Q: The target is a VOC family protein from Actinomycetes, or possibly one domain of it.

Target sequence: MSLDAKMITVDCAEPRKLAAWWAEVLDTEIAQDFGGEFVIVGAQPLVLGFQHVPEPRQVKNRVHVDFHTEDRPTEVDRLVELGASVVGEHSAGPLTWTVLRDPEGNEFCVAG

Starting antibody Fv, numbered sequentially along each chain: VH: EVKLLESGGGLVKPGGSLKLSCTASGITSSKYLASWVRQIPEKRLEWVASILNNGNPFYPDSVAGRFTISRDNVRNILYLQMSSLRSEDTALYYCARGSNFDYWGQGTLVTVSS VL: DIVMTQAAFSNPVTLGTSASISCRSTKSLLFRNVANVLYWYLQKPGQSPQLLIYQGSNRFSGVPNRFSSSGSGTDFTLRISRVEAEDVGVYYCAQNLIFSSTFGGGTKLEIK

This is the structural model for those sequences.
Amino acid sequence: MSLDAKMITVDCAEPRKLAAWWAEVLDTEIAQDFGGEFVIVGAQPLVLGFQHVPEPRQVKNRVHVDFHTEDRPTEVDRLVELGASVVGEHSAGPLTWTVLRDPEGNEFCVAG
Amino acid sequence: EVKLLESGGGLVKPGGSLKLSCTASGITSSKYLASWVRQIPEKRLEWVASILNNGNPFYPDSVAGRFTISRDNVRNILYLQMSSLRSEDTALYYCARGSNFDYWGQGTLVTVSS
Amino acid sequence: DIVMTQAAFSNPVTLGTSASISCRSTKSLLFRNVANVLYWYLQKPGQSPQLLIYQGSNRFSGVPNRFSSSGSGTDFTLRISRVEAEDVGVYYCAQNLIFSSTFGGGTKLEIK
């Protein structure tokens, strides 16, 4: 018996809206929609789930997703055009990454 | 009108391989989840594989590692590559479209027998 | 592993009266406290399956309102009011998530 990861679930205010944004960002689609209260986006290697919660986000996330891309500056520009905001840019040796927020303020990273 | 047509079924020996195809008309394949569901003769239905428009596949444990679903969105063709076939894979294979299995084809018969 | 259980035959009904078909799952189908991931399909003689009900009680486009589904958790019932001759066939319940889908064994609708 072992754990098998299937989904990362994001609690959010507007699951359909946030799921549609992430589907566009990741060039994928909404796989299932449960009355707008839970929406699944077909990301790889794990699907993304978006679950409605009544409480607003009060603090920064304690878990975030890290993405890789071949051309980070271009991808960051695209994400900002789509509605992300930049938090900052960081380097450690040869690695450079940008921290961004999605439209509900969830932080994520793009490296490359 | 949505029309789905499967092909490529036939008789194959255990351990063998077979590739199924499904053509679609009347829907834009780029908008719908595409799936294979099989029906063991005169018995139950069993989900086999699904694929998103972007090529992201999903499989049950029973076929994982043996079956590969793929799609050609330009030609509206869904594929199922089956390998390491077993007698329990004998079934009528339907293609289906939509996240709820909204539309179904007529099925193509796969028989795995020595 | 979710097992969906149905009786092989319904109680016989007279045309124009109501029929009920039961479905039981080994685990609750109430997904994330939001929706039952329960589905119903009809396979008429010599035909492929067709969708009737999705996500608990939602009728698929074109399905008459004399078809309805009720229940929650582990016990579900498909009700057919005013049964017609074209309703003859095998009714399958199912649970359906993008990463896991399971069908019941089917219930044949019998008419007196």

A: All structures and outcomes here are computed predictions, with no experimental check.

Q: The first candidate carries VL Q55->R and VL N96->S. How does it compare with the starting template?

A: It comes out behind in the prediction. VL R55 still hydrogen-bonds to the target's D33 backbone and lies against F34, while VL S96 keeps the backbone bond to target Q32. Such similar contacts leave the drop unexplained.

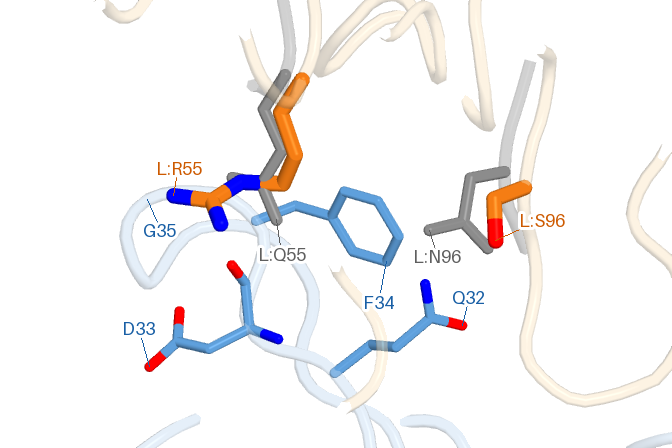
VL Q55->R and N96->S beside target Q32, D33 and F34, with old side chains gray, new ones orange and target residues blue. Only one of the repeated predictions is pictured each time, with dashes for its possible hydrogen bonds; the discussion ignores those that don't recur across predictions.

Q: What about VL Q55->R with VL V34->M?

A: Predicted affinity is lower. In the template, VL V34 rests against target F34 and E37. The candidate has no reliable predicted placement on the target, so its contacts cannot be interpreted.

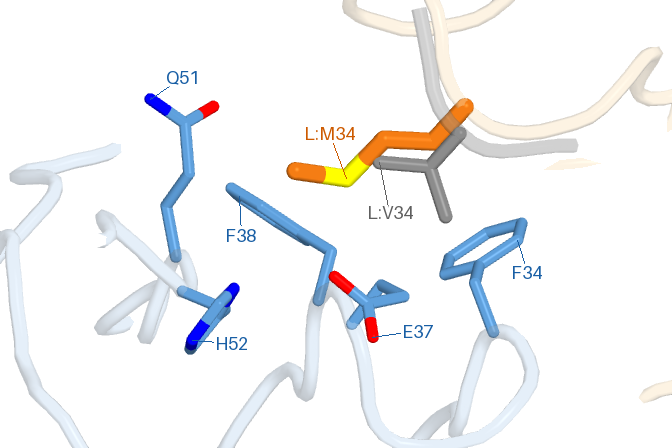
VL V34->M near target F34, E37 and F38.

Q: And VH N56->L with VL N96->L?

A: This pair is predicted to strengthen binding and becomes the template. VH N56 hydrogen-bonded to the target's G42 backbone and touched Q44; leucine gives up the bond but covers Q44 and P45, whose nonpolar ring plausibly suits it. VL L96 preserves the backbone bond to target Q32. Either mutation could account for the gain.

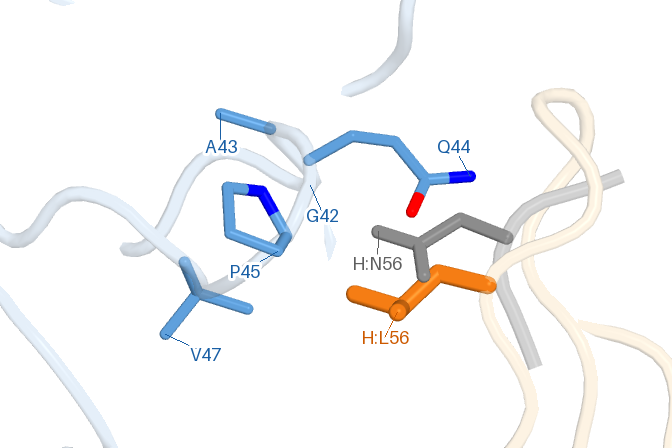
VH N56->L beside target G42, Q44 and P45.

Q: How do VH L52->Y and VH G55->F fare?

A: They come out far behind in the prediction. VH L52 sat against target E29, A31 and G42; tyrosine adds hydrogen bonds to the backbone from E29 to A31. VH F55 meets target T28 and Q44, where glycine only grazed Q44. However, VH N53 loses its contacts with target T28 and E29, suggesting that the added bulk displaces the loop.

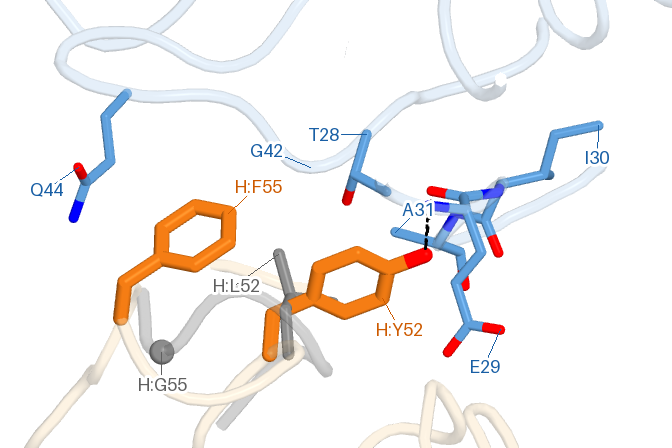
VH L52->Y and G55->F among target T28, E29, A31, G42 and Q44.

Q: What happens with VH L56->F and VL V34->T?

A: Predicted affinity is much lower. VH F56 touches target A43 and Q44 but leaves P45, and VH N53 again loses contact with target T28 and E29. VL T34 meets target E37 just as valine did. The ring may fit poorly, though its effect is not isolated.

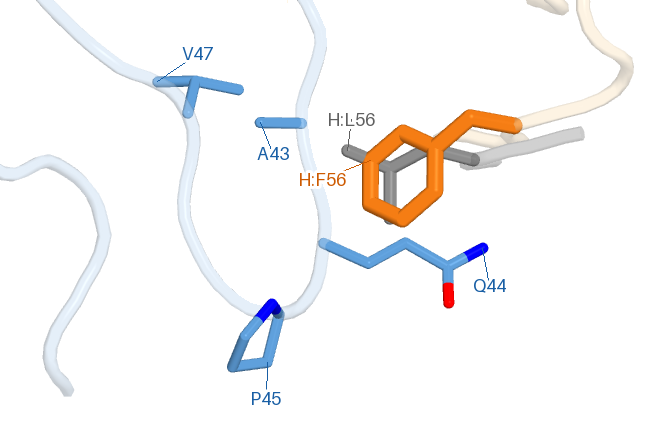
VH L56->F near target A43, Q44 and P45.

Q: And VH L33->V with VL L97->S?

A: This candidate underperforms in silico. VH V33 touches target A31 but lacks leucine's backbone hydrogen bond to E29. VL S97 gives up the contact with target F34, probably because serine is too short and polar to cover an aromatic ring. Either loss could matter.

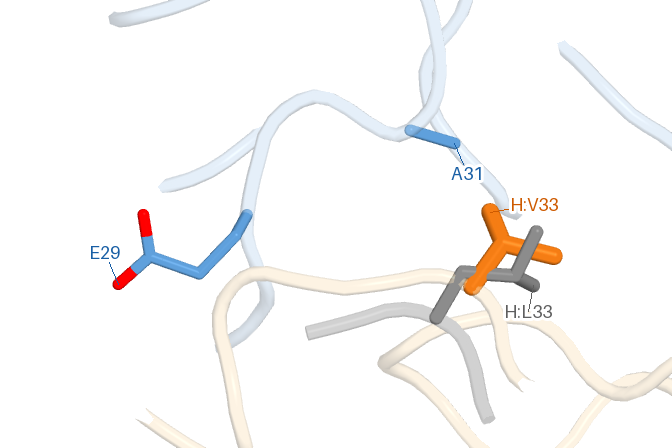
VH L33->V beside target E29 and A31.

Q: What do VL Q55->Y and VL L97->F do?

A: They are predicted to weaken binding. VL Y55 hydrogen-bonds to the target backbone at F34 and G35 instead of D33. VL F97 touches target F34 as leucine did, but VL A35 loses that contact. The area around F34 may have little room for extra rings.

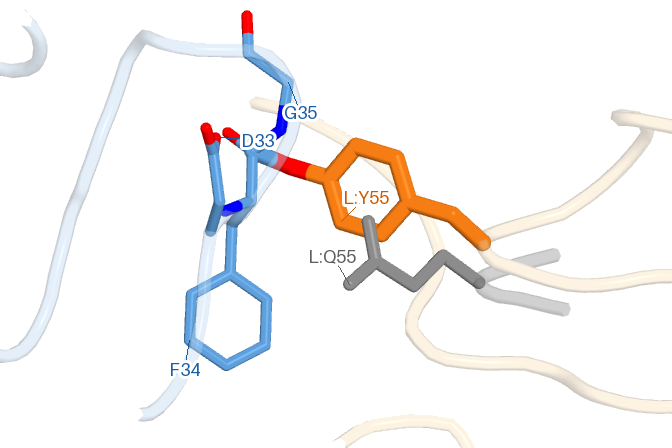
VL Q55->Y beside target D33, F34 and G35.

Q: How about VH L52->F with VH G55->E?

A: The pair underperforms by a wide margin in silico. VH F52 keeps leucine's contacts and extends to target V47, while VH E55, like glycine, only brushes target Q44. Both VH K31 and VH N53 lose side-chain contact with target E29.

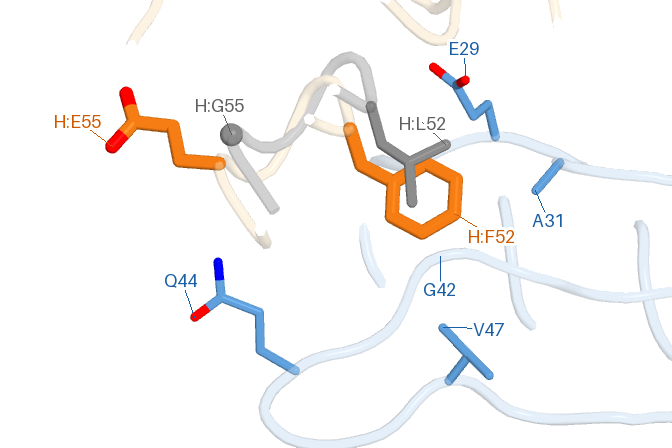
VH L52->F and G55->E near target E29, A31, Q44 and V47.

Q: And VH L52->F alone?

A: Predicted affinity is again much lower, so this mutation is enough to cause a large drop. The ring reaches target V47, and VH K31 gains a salt bridge to target D27, but VH N53 loses its fit against target T28 and E29. As with tyrosine, the bulk seems to unsettle neighboring residues.

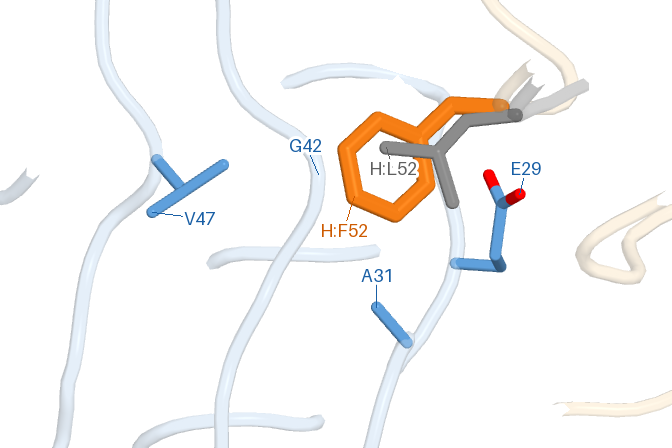
VH L52->F among target E29, A31, G42 and V47.

Q: What comes of VL F31->I with VL L97->S?

A: They are predicted to weaken binding greatly. VL F31 lay against target F34 and F38, whereas isoleucine scarcely reaches F38. VL S97 also leaves target F34. That aromatic patch loses nonpolar cover from both positions, a likely reason for the drop.

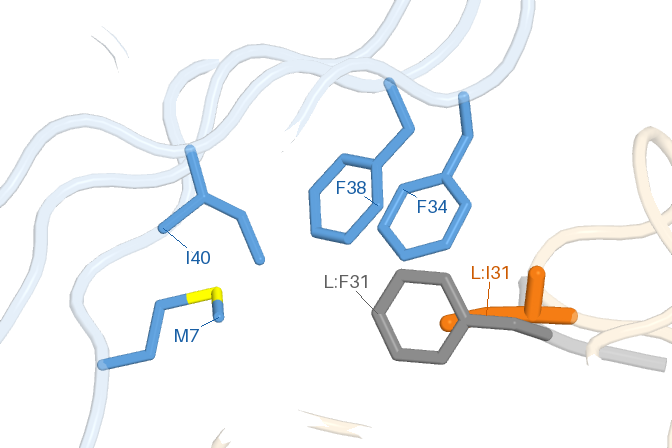
VL F31->I near target F34 and F38.

Q: How does VL F99->L do by itself?

A: It comes out behind in the prediction. VL F99 touched target K6, M7 and V47; leucine keeps K6 and V47 but misses M7. Some VH contacts with target T28 and E29 also disappear. The broader ring apparently fills this site better.

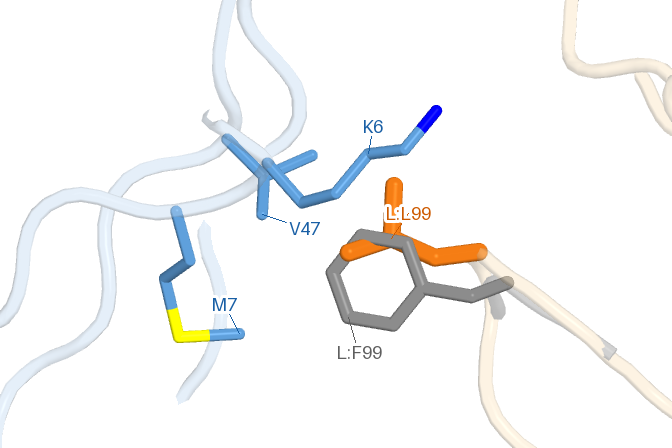
VL F99->L beside target K6, M7 and V47.

Q: And VL L96->F?

A: Predicted affinity is lower. Phenylalanine leans against target Q32, but the backbone hydrogen bond to that residue is gone. The larger side chain may shift the VL backbone out of bonding position.

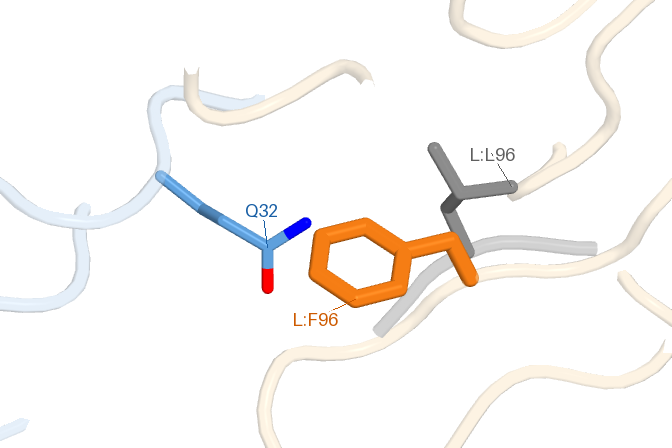
VL L96->F beside target Q32.

Q: What about VH N53->F?

A: It outperforms the template in silico and replaces it. Asparagine lay against target T28 and E29; phenylalanine lies along D27 and T28 and retains the backbone bond to E29. VH K31 gains a salt bridge to target D27, although VH N54 loses a hydrogen bond to target T28. A flat ring seems to suit this loop surface, with the charge pair possibly helping.

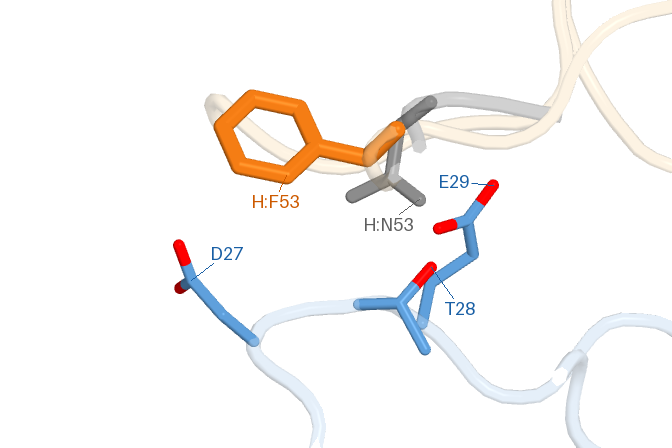
VH N53->F along target D27, T28 and E29.

Q: How do VH F58->H and VL L97->A compare with that template?

A: They come out far behind in the prediction. VH F58 touched target V47 and VL L97 touched target F34, but neither replacement makes steady contact. Histidine is more polar and alanine much shorter, so hydrophobic contact is probably being lost on both chains.

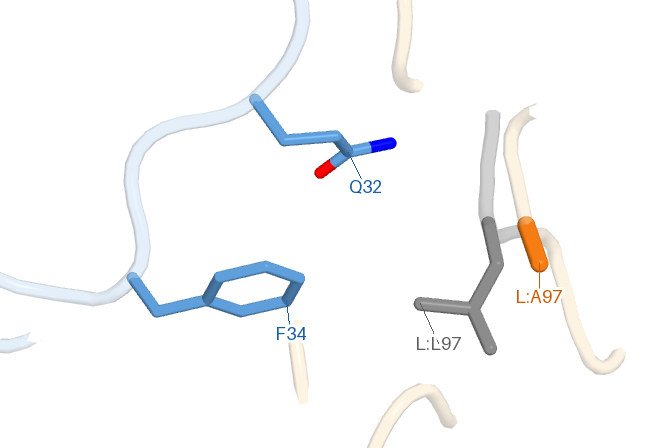
VL L97->A near target Q32 and F34.

Q: And VH L56->S with VL F31->M?

A: Predicted affinity is far lower. In this template VH L56 spans target G42, Q44, P45 and L46, while serine only skims G42 and Q44. VL M31 keeps target F38 but loses F34. The salt bridge from VH K31 to target D27 also goes. Reduced nonpolar coverage is a plausible cause, though the mutations cannot be separated.

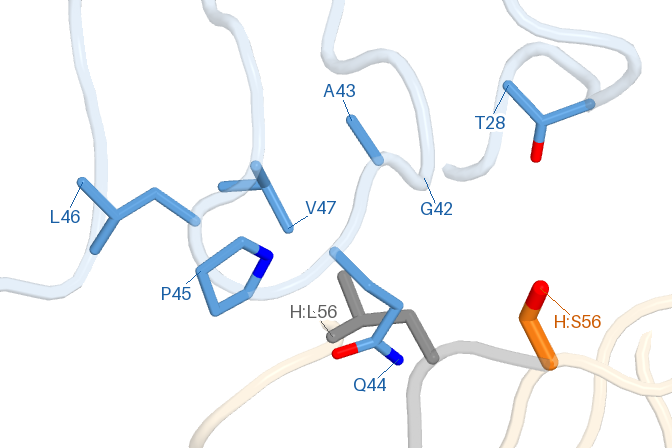
VH L56->S near target G42, Q44, P45 and L46.

Q: What does VH L52->F do with VH F53 present?

A: It is predicted to weaken binding sharply. Beyond leucine's contacts with target E29 and A31, the ring reaches V41, G42 and V47. Yet VH F53 and VH N54 lose interactions with target T28, and VH L56 leaves target G42. Once more, extra contact at this position seems to come at the neighbors' expense.

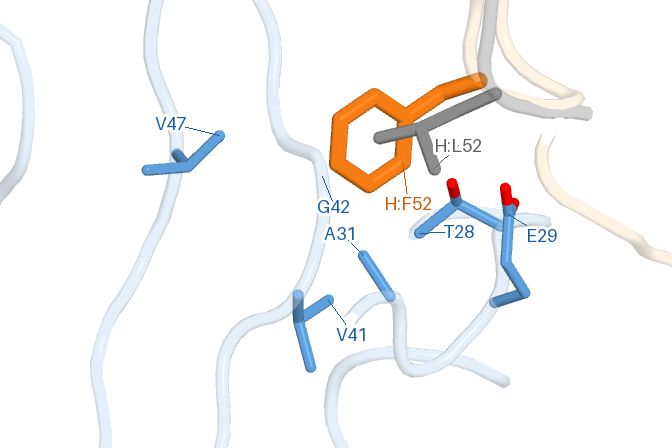
VH L52->F among target E29, A31, V41, G42 and V47.

Q: How about VH L33->T with VH F53->Y?

A: This candidate comes out ahead in the prediction and becomes the template. VH T33 keeps the backbone bond to target E29 and adds a further hydrogen bond to it, consistent with a hydroxyl suiting an acidic partner. VH Y53 makes the same contacts as phenylalanine with target D27, T28 and E29. The new bond is a plausible explanation, but neither mutation is tested alone.

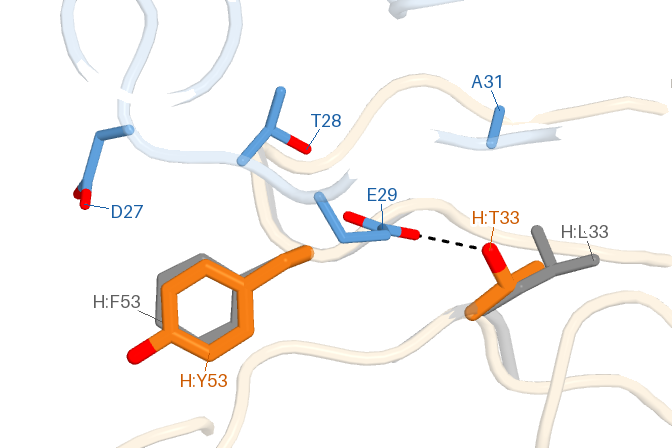
VH L33->T and F53->Y beside target D27, T28 and E29.

Q: And VH Y53->F with VL L96->N?

A: The pair underperforms heavily in silico. VH F53 keeps the backbone bond to target E29 but slips off D27 and T28, and VL N96 loses the backbone bond to target Q32. Both residues made those contacts in earlier templates, so their effect seems to depend on context. The tyrosine, the leucine or both may help hold the arrangement.

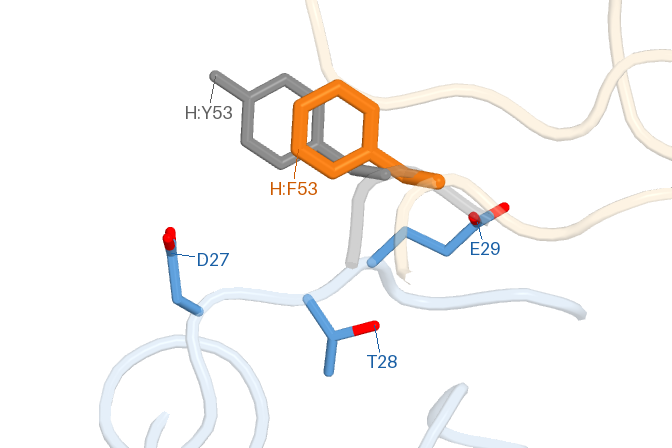
VH Y53->F near target D27, T28 and E29.

Q: Which design is best overall?

A: The template carrying VH L33->T, VH N53->Y, VH N56->L and VL N96->L. Its predicted affinity is far higher than the starting design's, and its interface is modelled with confidence.

Final sequence: VH: EVKLLESGGGLVKPGGSLKLSCTASGITSSKYTASWVRQIPEKRLEWVASILYNGLPFYPDSVAGRFTISRDNVRNILYLQMSSLRSEDTALYYCARGSNFDYWGQGTLVTVSS VL: DIVMTQAAFSNPVTLGTSASISCRSTKSLLFRNVANVLYWYLQKPGQSPQLLIYQGSNRFSGVPNRFSSSGSGTDFTLRISRVEAEDVGVYYCAQLLIFSSTFGGGTKLEIK

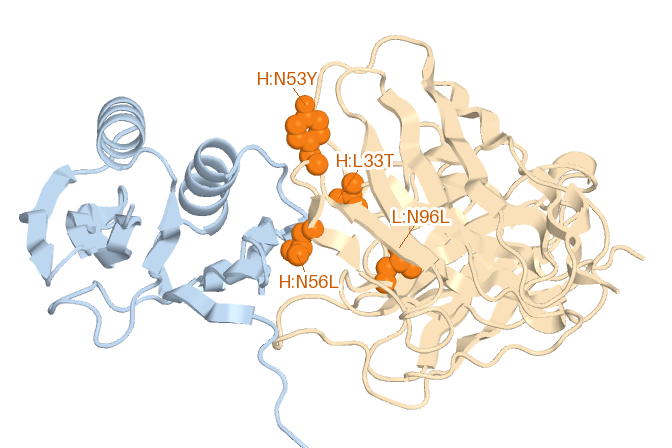
The whole final complex, with the target pale blue, the binder pale orange and side chains that differ from the start as orange spheres.

Q: What does this target want from a binder?

A: Along the target's D27 to E29 loop, the predictions favor an aromatic ring at VH 53, a positive charge at VH K31 opposite D27, and a small hydrogen-bonding residue, VH T33, facing E29. They favor leucine at VH 52 against target E29 and A31, and at VH 56 across target G42 and Q44 to L46. VH F58 and VL F99 supply rings beside target V47.

Around target F34 and F38, they favor the nonpolar cover of VL F31 and VL L97, with VL Q55 bonding to the target's D33 backbone. VL L96 and VL I98 hold target Q32 through backbone hydrogen bonds.

The clearest thing to avoid is an aromatic residue at VH 52. Phenylalanine at VL 96 and leucine at VL 99 also fare worse on their own. Evidence from paired mutations argues, less firmly, against shrinking VL 97 or replacing VL F31, VL Q55, VH L56 or VH F58. Throughout, the predictions tend to favor side chains that fit while leaving their neighbors' contacts in place.